# Substitutions in a minibinder against a SnoaL-like protein

The binder covered a patch of helix, strand and adjoining loops on a SnoaL-like domain-containing protein from Actinomycetota, where hydrophobic side chains lay among charged ones. All structures here, and all verdicts on binding, came from prediction rather than measurement.

Target sequence: MATEPRDSLGPPSGTVDPAGSADRERCPMSSYRFAVQWLKAFRESAEKVCALYADEFLFEDLILDQSITDKAELHRVFAPYANADRDNGIGINLFRIDEYLGDARSGLIRWTWEPDGAAAFLGVPTGGRPFATSGQTFHVYDADGRIRRESTYWDAVAPLHTLGLPVSAHGGITAPVLAATH

Starting binder, 68 residues: GLEVYTAFPRKKSDPNNVFLADLPESMLTEEDVKELREFLLEDPDYEIIAEAYTEEEREEAKAYVRSL

Structure prediction before any mutation:
Amino acid sequence: MATEPRDSLGPPSGTVDPAGSADRERCPMSSYRFAVQWLKAFRESAEKVCALYADEFLFEDLILDQSITDKAELHRVFAPYANADRDNGIGINLFRIDEYLGDARSGLIRWTWEPDGAAAFLGVPTGGRPFATSGQTFHVYDADGRIRRESTYWDAVAPLHTLGLPVSAHGGITAPVLAATH
Amino acid sequence: GLEVYTAFPRKKSDPNNVFLADLPESMLTEEDVKELREFLLEDPDYEIIAEAYTEEEREEAKAYVRSL
């Protein structure tokens, strides 16, 4: 029998000293390597990125109102990210991992997205203007390390404002949108 | 520690396949840089065509990549 380190011997509720802990636990490189692998797969092919997902999975993007449990539908959603056509497609897909917190069971990726070469964003022509946004993606992994659950939240307002839509920080676009949905 | 570390790996067989790999702020040590570089180069079809250690260098590297 393998002998575990000292802290594996019980399930006590108070194993961490909350008042005394000032050090932030470093994200293990193996978990960060998965996040990089996930981003790399988006540029290579929809097949490769979909292979990172479990056979039974839930993918959610609340901003785009997506809820996907079917691999063929997931493939269609991911296909544009592998399109390297800088004049007519997504072009360079610049994702930065701003923070990664996680382990073998779950992870939270905070990211910034800076596409270059995309002709439109949410149906709004880019006119060659650069834009950026940021968001968070939450993953739950199965025992084989594949994504069983993904939930993504991100800022759609900042890119729309950059592209010239009349969005405001207070009372503007959110108020008319809410009124229209009543 | 380092201000940033950002690498731009490119697939040799598809030169337009460039992405950005960036270390999070919590992982900005020289050992973390070494580990990321080694991970990115494990695939022999990839090369690192630009690297940046400051925000200014990162913007310059992005402009360089876009010019290719």

The target's helical side presented Met29, Tyr32, Val36, Lys40 and Arg43, and its strands presented Leu94, Arg96 and Glu114. Each step modified the best binder so far, the incumbent, and was compared with it.

## Step 1: Asn17 to Val and Asp32 to Asn

With Asn17 to Val in a loop and Asp32 to Asn in helix 1, predicted affinity increased sharply, and the pair entered the incumbent. Asn17 had hydrogen-bonded to the backbone of target Arg43; valine gave up that bond and lay against both Arg43 and neighbouring Glu44. Binder position 32 lost its salt bridge to target Arg26, while binder Asp22 traded a salt bridge with target Arg96 for a hydrogen bond to the backbone of target Ile97. Better packing may have outweighed the lost charge pairs, though neither substitution was tested alone.

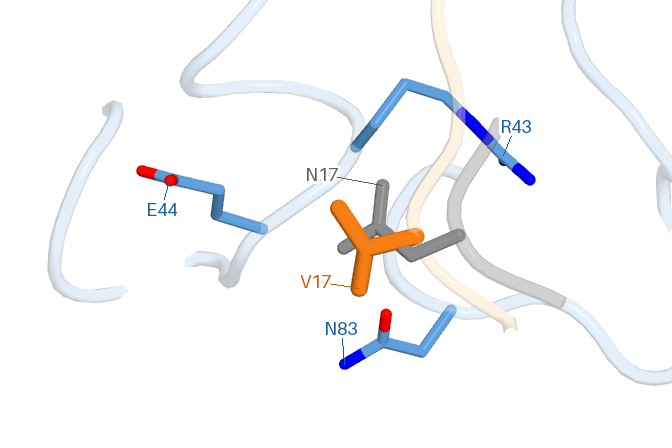
Asn17 to Val, with the old side chain gray, the new one orange, and target Arg43, Glu44 and Asn83 blue. In every panel, a dashed line is a polar contact in that particular model; the text counts only contacts that most of the models share.

## Step 2: Leu36 to Trp

Leu36 to Trp, in helix 1, ranked far lower. The indole kept leucine's contact with target Tyr32 and reached target Val36, but binder Asp22 and Pro24 lost their hold on target Ile97. The extra bulk may have levered the binder off that strand.

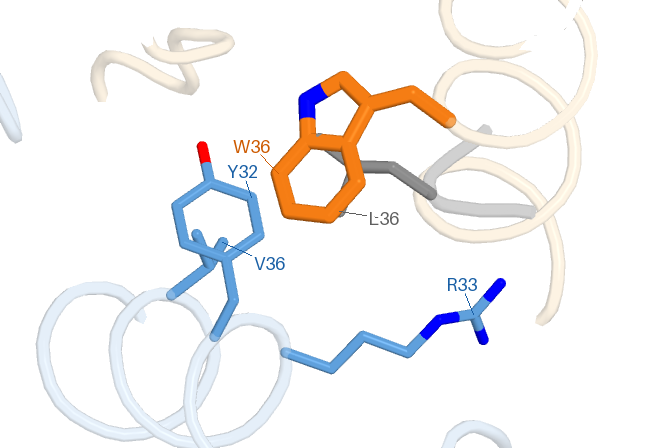
Leu36 to Trp beside target Tyr32, Arg33 and Val36.

## Step 3: Pro24 to Met and Asp43 to Tyr

The loop substitutions Pro24 to Met and Asp43 to Tyr came out far behind in the prediction. Proline had rested on target Tyr32, Ile97 and Glu99, and aspartate had paired with target Lys40. The variant could not be placed reliably, and either change might have been responsible.

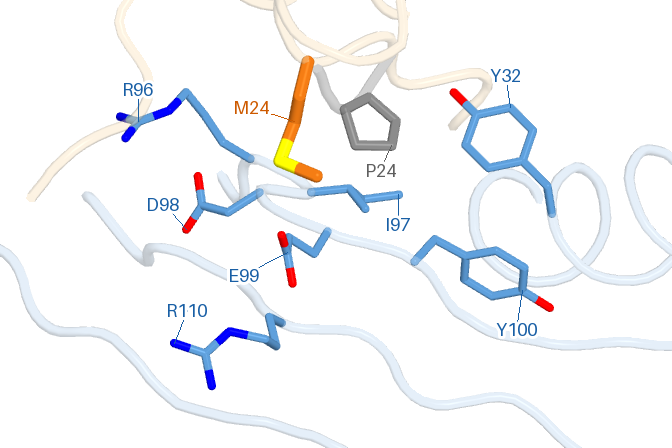
Pro24 to Met, laid onto the incumbent's pose near target Tyr32, Ile97 and Glu99.

## Step 4: Glu42 to Gln

Glu42 to Gln, in helix 1, was predicted to be harmless, ranking about level, and was not retained. Glutamate had only grazed target Arg33 and glutamine found no steady partner, suggesting that this charge contributed little.

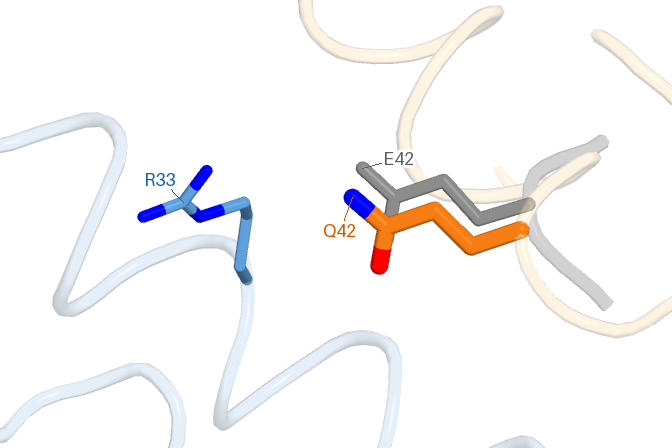
Glu42 to Gln near target Arg33.

## Step 5: Ser67 to Ala

After Ser67 to Ala in helix 2, predicted affinity decreased steeply. Serine had merely brushed target Arg86, yet the variant had no dependable binding mode. The contacts did not explain this.

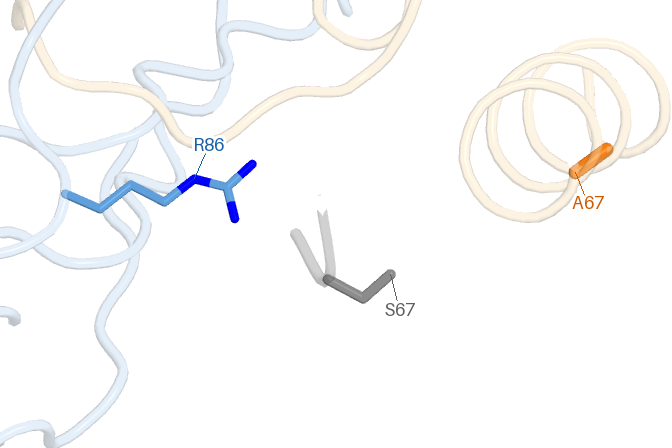
Ser67 to Ala, overlaid on the incumbent's pose beside target Arg86.

## Step 6: Glu25 to Asp and Tyr46 to Arg

Together, Glu25 to Asp in a loop and Tyr46 to Arg in strand 3 ranked much lower, leaving the binder's placement uncertain. Glu25 had scarcely reached target Asp98, whereas Tyr46 had leaned on target Lys40 and hydrogen-bonded to target Glu44. Arginine beside that lysine may have been repelled, but its effect was not isolated.

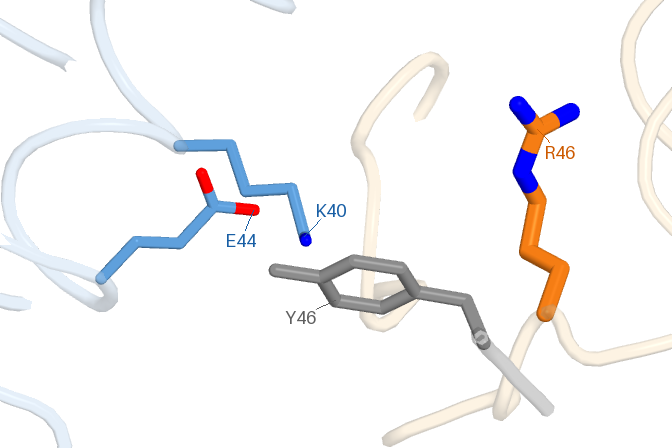
Tyr46 to Arg with target Lys40 and Glu44.

## Step 7: Asp43 to Pro

Asp43 to Pro was predicted to be very harmful, and no trustworthy complex emerged. Proline could not replace the salt bridge to target Lys40, and its ring may also have constrained the loop unfavorably.

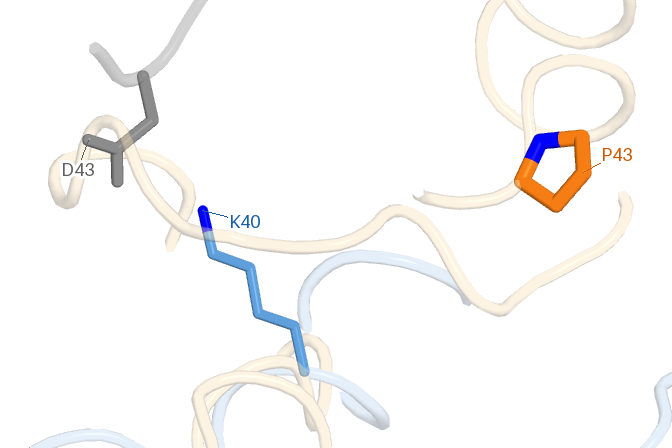
Asp43 to Pro, superimposed on the incumbent's pose next to target Lys40.

## Step 8: Leu23 to Phe and Arg66 to Asn

Leu23 to Phe in strand 2, combined with Arg66 to Asn in helix 2, fell far behind in the prediction. Phenylalanine kept contact with target Tyr32 and added target Met29. Arginine had formed a salt bridge with target Asp116 and a hydrogen bond to the backbone of target Glu114, and the shorter, neutral asparagine made neither. That loss was a plausible cause, although the larger ring could have contributed.

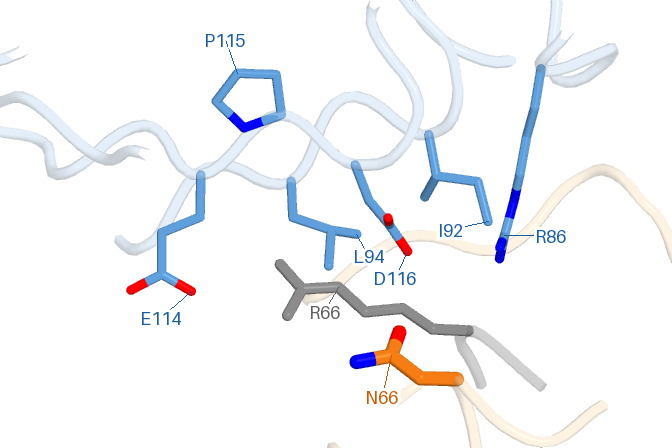
Arg66 to Asn near target Arg86, Glu114 and Asp116.

## Step 9: Phe8 to Tyr

Phe8 to Tyr, in strand 1, ranked higher and was carried forward. The ring's contact with target Leu94 loosened, while binder Lys62 no longer sat close to the like-charged target Arg96. Reduced repulsion may have helped, but no contact showed a direct role for the added hydroxyl.

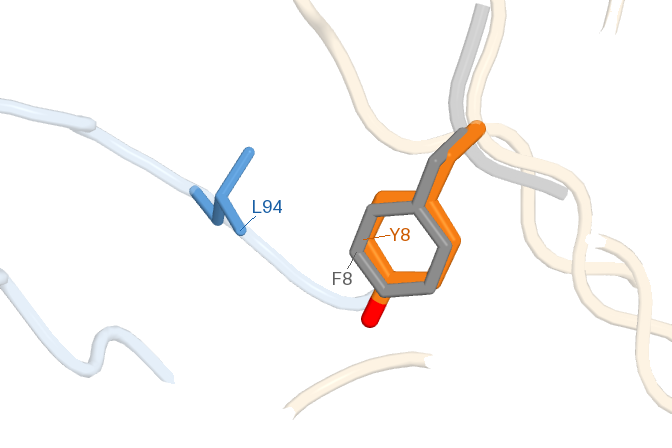
Phe8 to Tyr beside target Leu94.

## Step 10: Asn16 to Glu and Phe19 to Ala

The loop pair Asn16 to Glu and Phe19 to Ala greatly decreased predicted affinity. The backbone at position 16 lost its hydrogen bond to target Arg43. Alanine still touched target Lys40 and Arg43, but offered their long side chains much less surface than phenylalanine had, and binder Asp43 lost its salt bridge. Either substitution could have driven the decline.

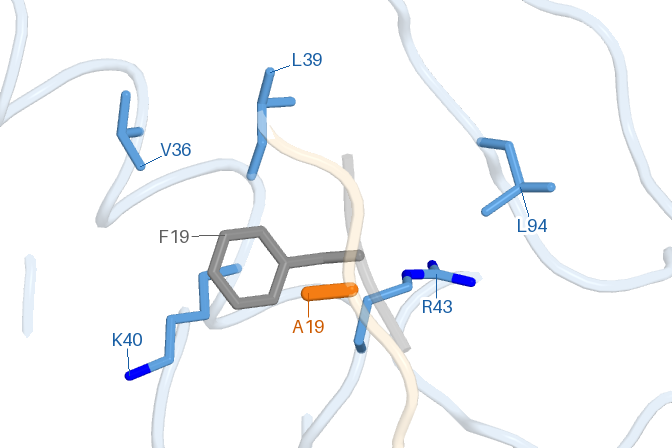
Phe19 to Ala facing target Val36, Lys40 and Arg43.

## Step 11: Asn16 to Asp and Asp22 to Tyr

Asn16 to Asp, with Asp22 to Tyr in strand 2, came out ahead in the prediction, and both joined the incumbent. Asp16 preserved the backbone hydrogen bond to target Arg43 and added contact with target Ala84. Tyr22, like the aspartate before it, bonded through its backbone to target Tyr32 and lay against target Arg96. An aromatic face may have suited that arginine, though the gain could not be assigned to either change.

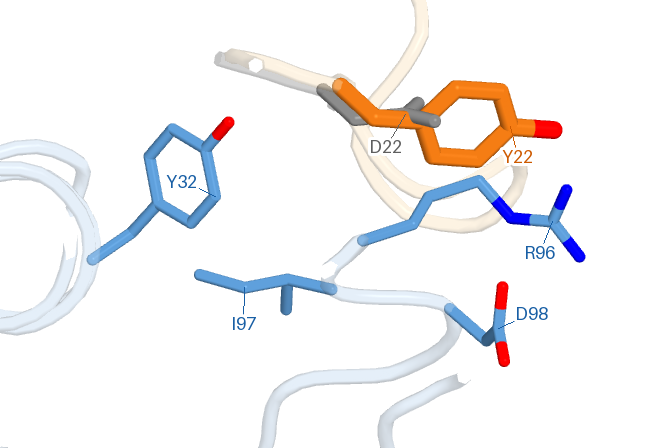
Asp22 to Tyr with target Tyr32, Arg96, Ile97 and Asp98.

## Step 12: Leu20 to Val

Shortening a loop side chain, Leu20 to Val, was predicted to be strongly harmful. Both residues touched target Arg96, but binder Pro24 lost contact with target Ile97. Branching close to the backbone may have shifted the loop.

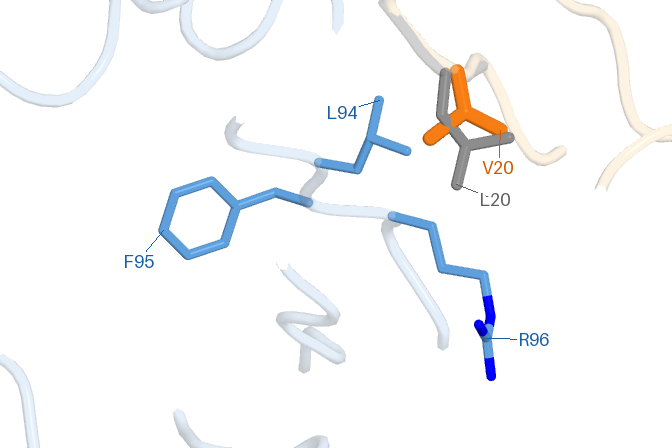
Leu20 to Val near target Leu94, Phe95 and Arg96.

## Step 13: Phe19 to Ile and Leu20 to Ile

The variant carrying Phe19 to Ile and Leu20 to Ile ranked far lower. Both positions kept their partners, and Ile20 added target Leu94, but packing was lost between binder Val17 and target Glu44, and between binder Arg66 and target Glu114. Shape apparently mattered beyond hydrophobicity, although the two effects were not separated.

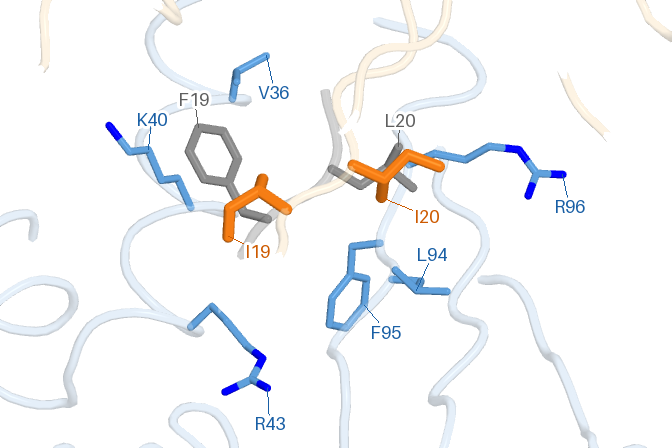
Phe19 to Ile and Leu20 to Ile with target Lys40, Arg43, Leu94 and Arg96.

## Step 14: Phe19 to Glu and Pro24 to Phe

With Phe19 to Glu and Pro24 to Phe, predicted affinity decreased markedly, and the binder found no convincing position. Glutamate removed the ring that had covered target Lys40 and Arg43, while phenylalanine replaced the compact proline beside target Tyr32. Either could have disturbed the fit.

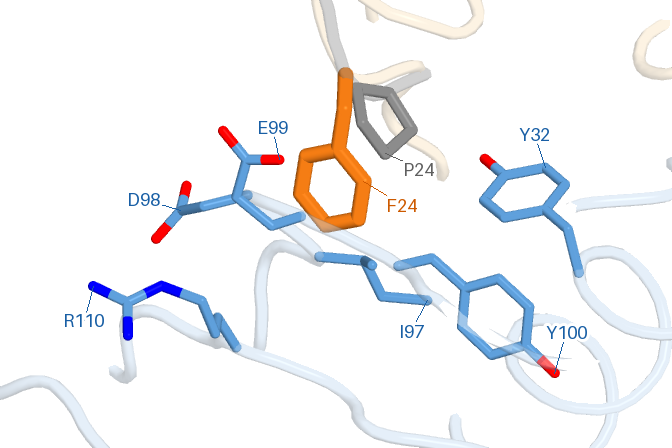
Pro24 to Phe, laid onto the incumbent's pose near target Tyr32, Ile97 and Tyr100.

## Step 15: Leu23 to Tyr and Lys62 to Glu

Leu23 to Tyr and Lys62 to Glu finished far behind in the prediction, without a reliable bound arrangement. Leucine had rested on target Tyr32, and the helix 2 lysine had formed a salt bridge with target Glu114. Crowding at the first site or charge repulsion at the second could have accounted for this.

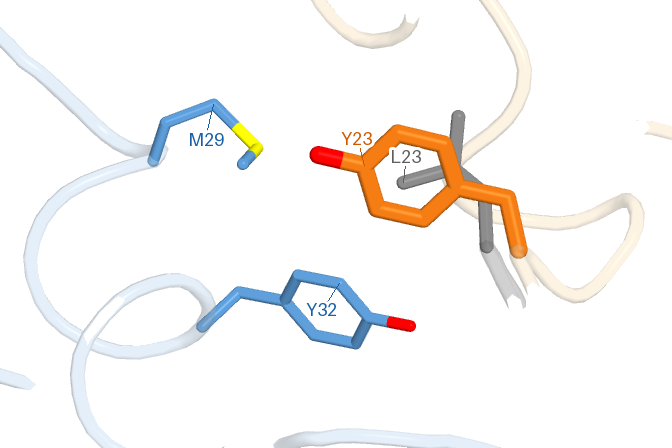
Leu23 to Tyr beside target Met29 and Tyr32.

## Step 16: Pro24 to Phe

On its own, Pro24 to Phe ranked much lower. The ring retained proline's contacts with target Tyr32 and Ile97 through Glu99 and added target Tyr100, but binder Leu36 came away from target Tyr32. Proline's compactness and rigidity may have mattered more than added reach.

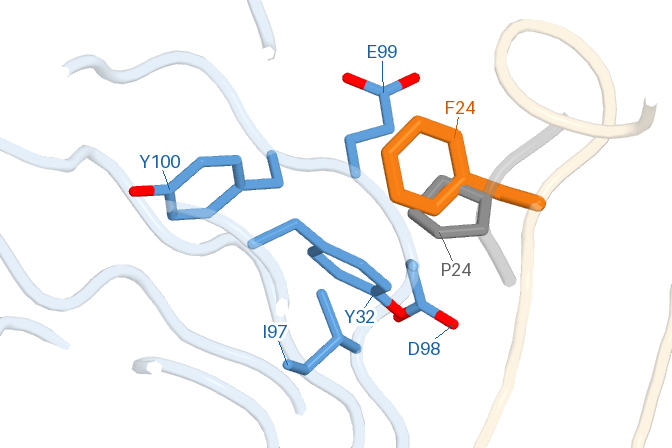
Pro24 to Phe with target Tyr32 and Ile97 through Tyr100.

## The resulting design and the target's preferences

The best design came from step 11 and ranked far above the start in the prediction. It carried Phe8 to Tyr, Asn16 to Asp, Asn17 to Val, Asp22 to Tyr and Asp32 to Asn, and its interface was modelled with confidence.

Final sequence: GLEVYTAYPRKKSDPDVVFLAYLPESMLTEENVKELREFLLEDPDYEIIAEAYTEEEREEAKAYVRSL

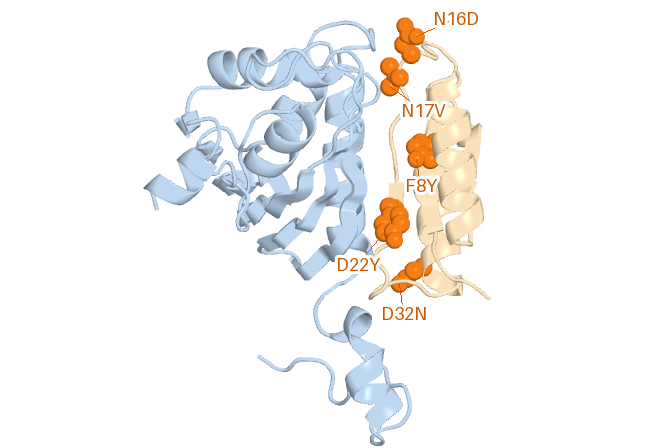
The final complex, with the target pale blue, the binder pale orange and side chains differing from the start as orange spheres.

The predictions favored closely fitted nonpolar and aromatic side chains: binder Val17 and Phe19 around target Arg43, Leu20 and Tyr22 against target Arg96, and Leu23, Pro24 and Leu36 around target Tyr32. They also preferred tyrosine to phenylalanine at binder position 8. The favored design had complementary polar groups as well, with binder Asp43 at target Lys40, Tyr46 at target Glu44, and Lys62 and Arg66 at the target's acidic Glu114 and Asp116 patch.

On the binder, the predictions disfavored extra bulk at 24 and 36, branching near the backbone at 20, proline at 43 and, for unclear reasons, alanine at 67. Replacements for Phe19, Leu23, Tyr46, Lys62 and Arg66 also ranked far lower, though each was tested only alongside another substitution.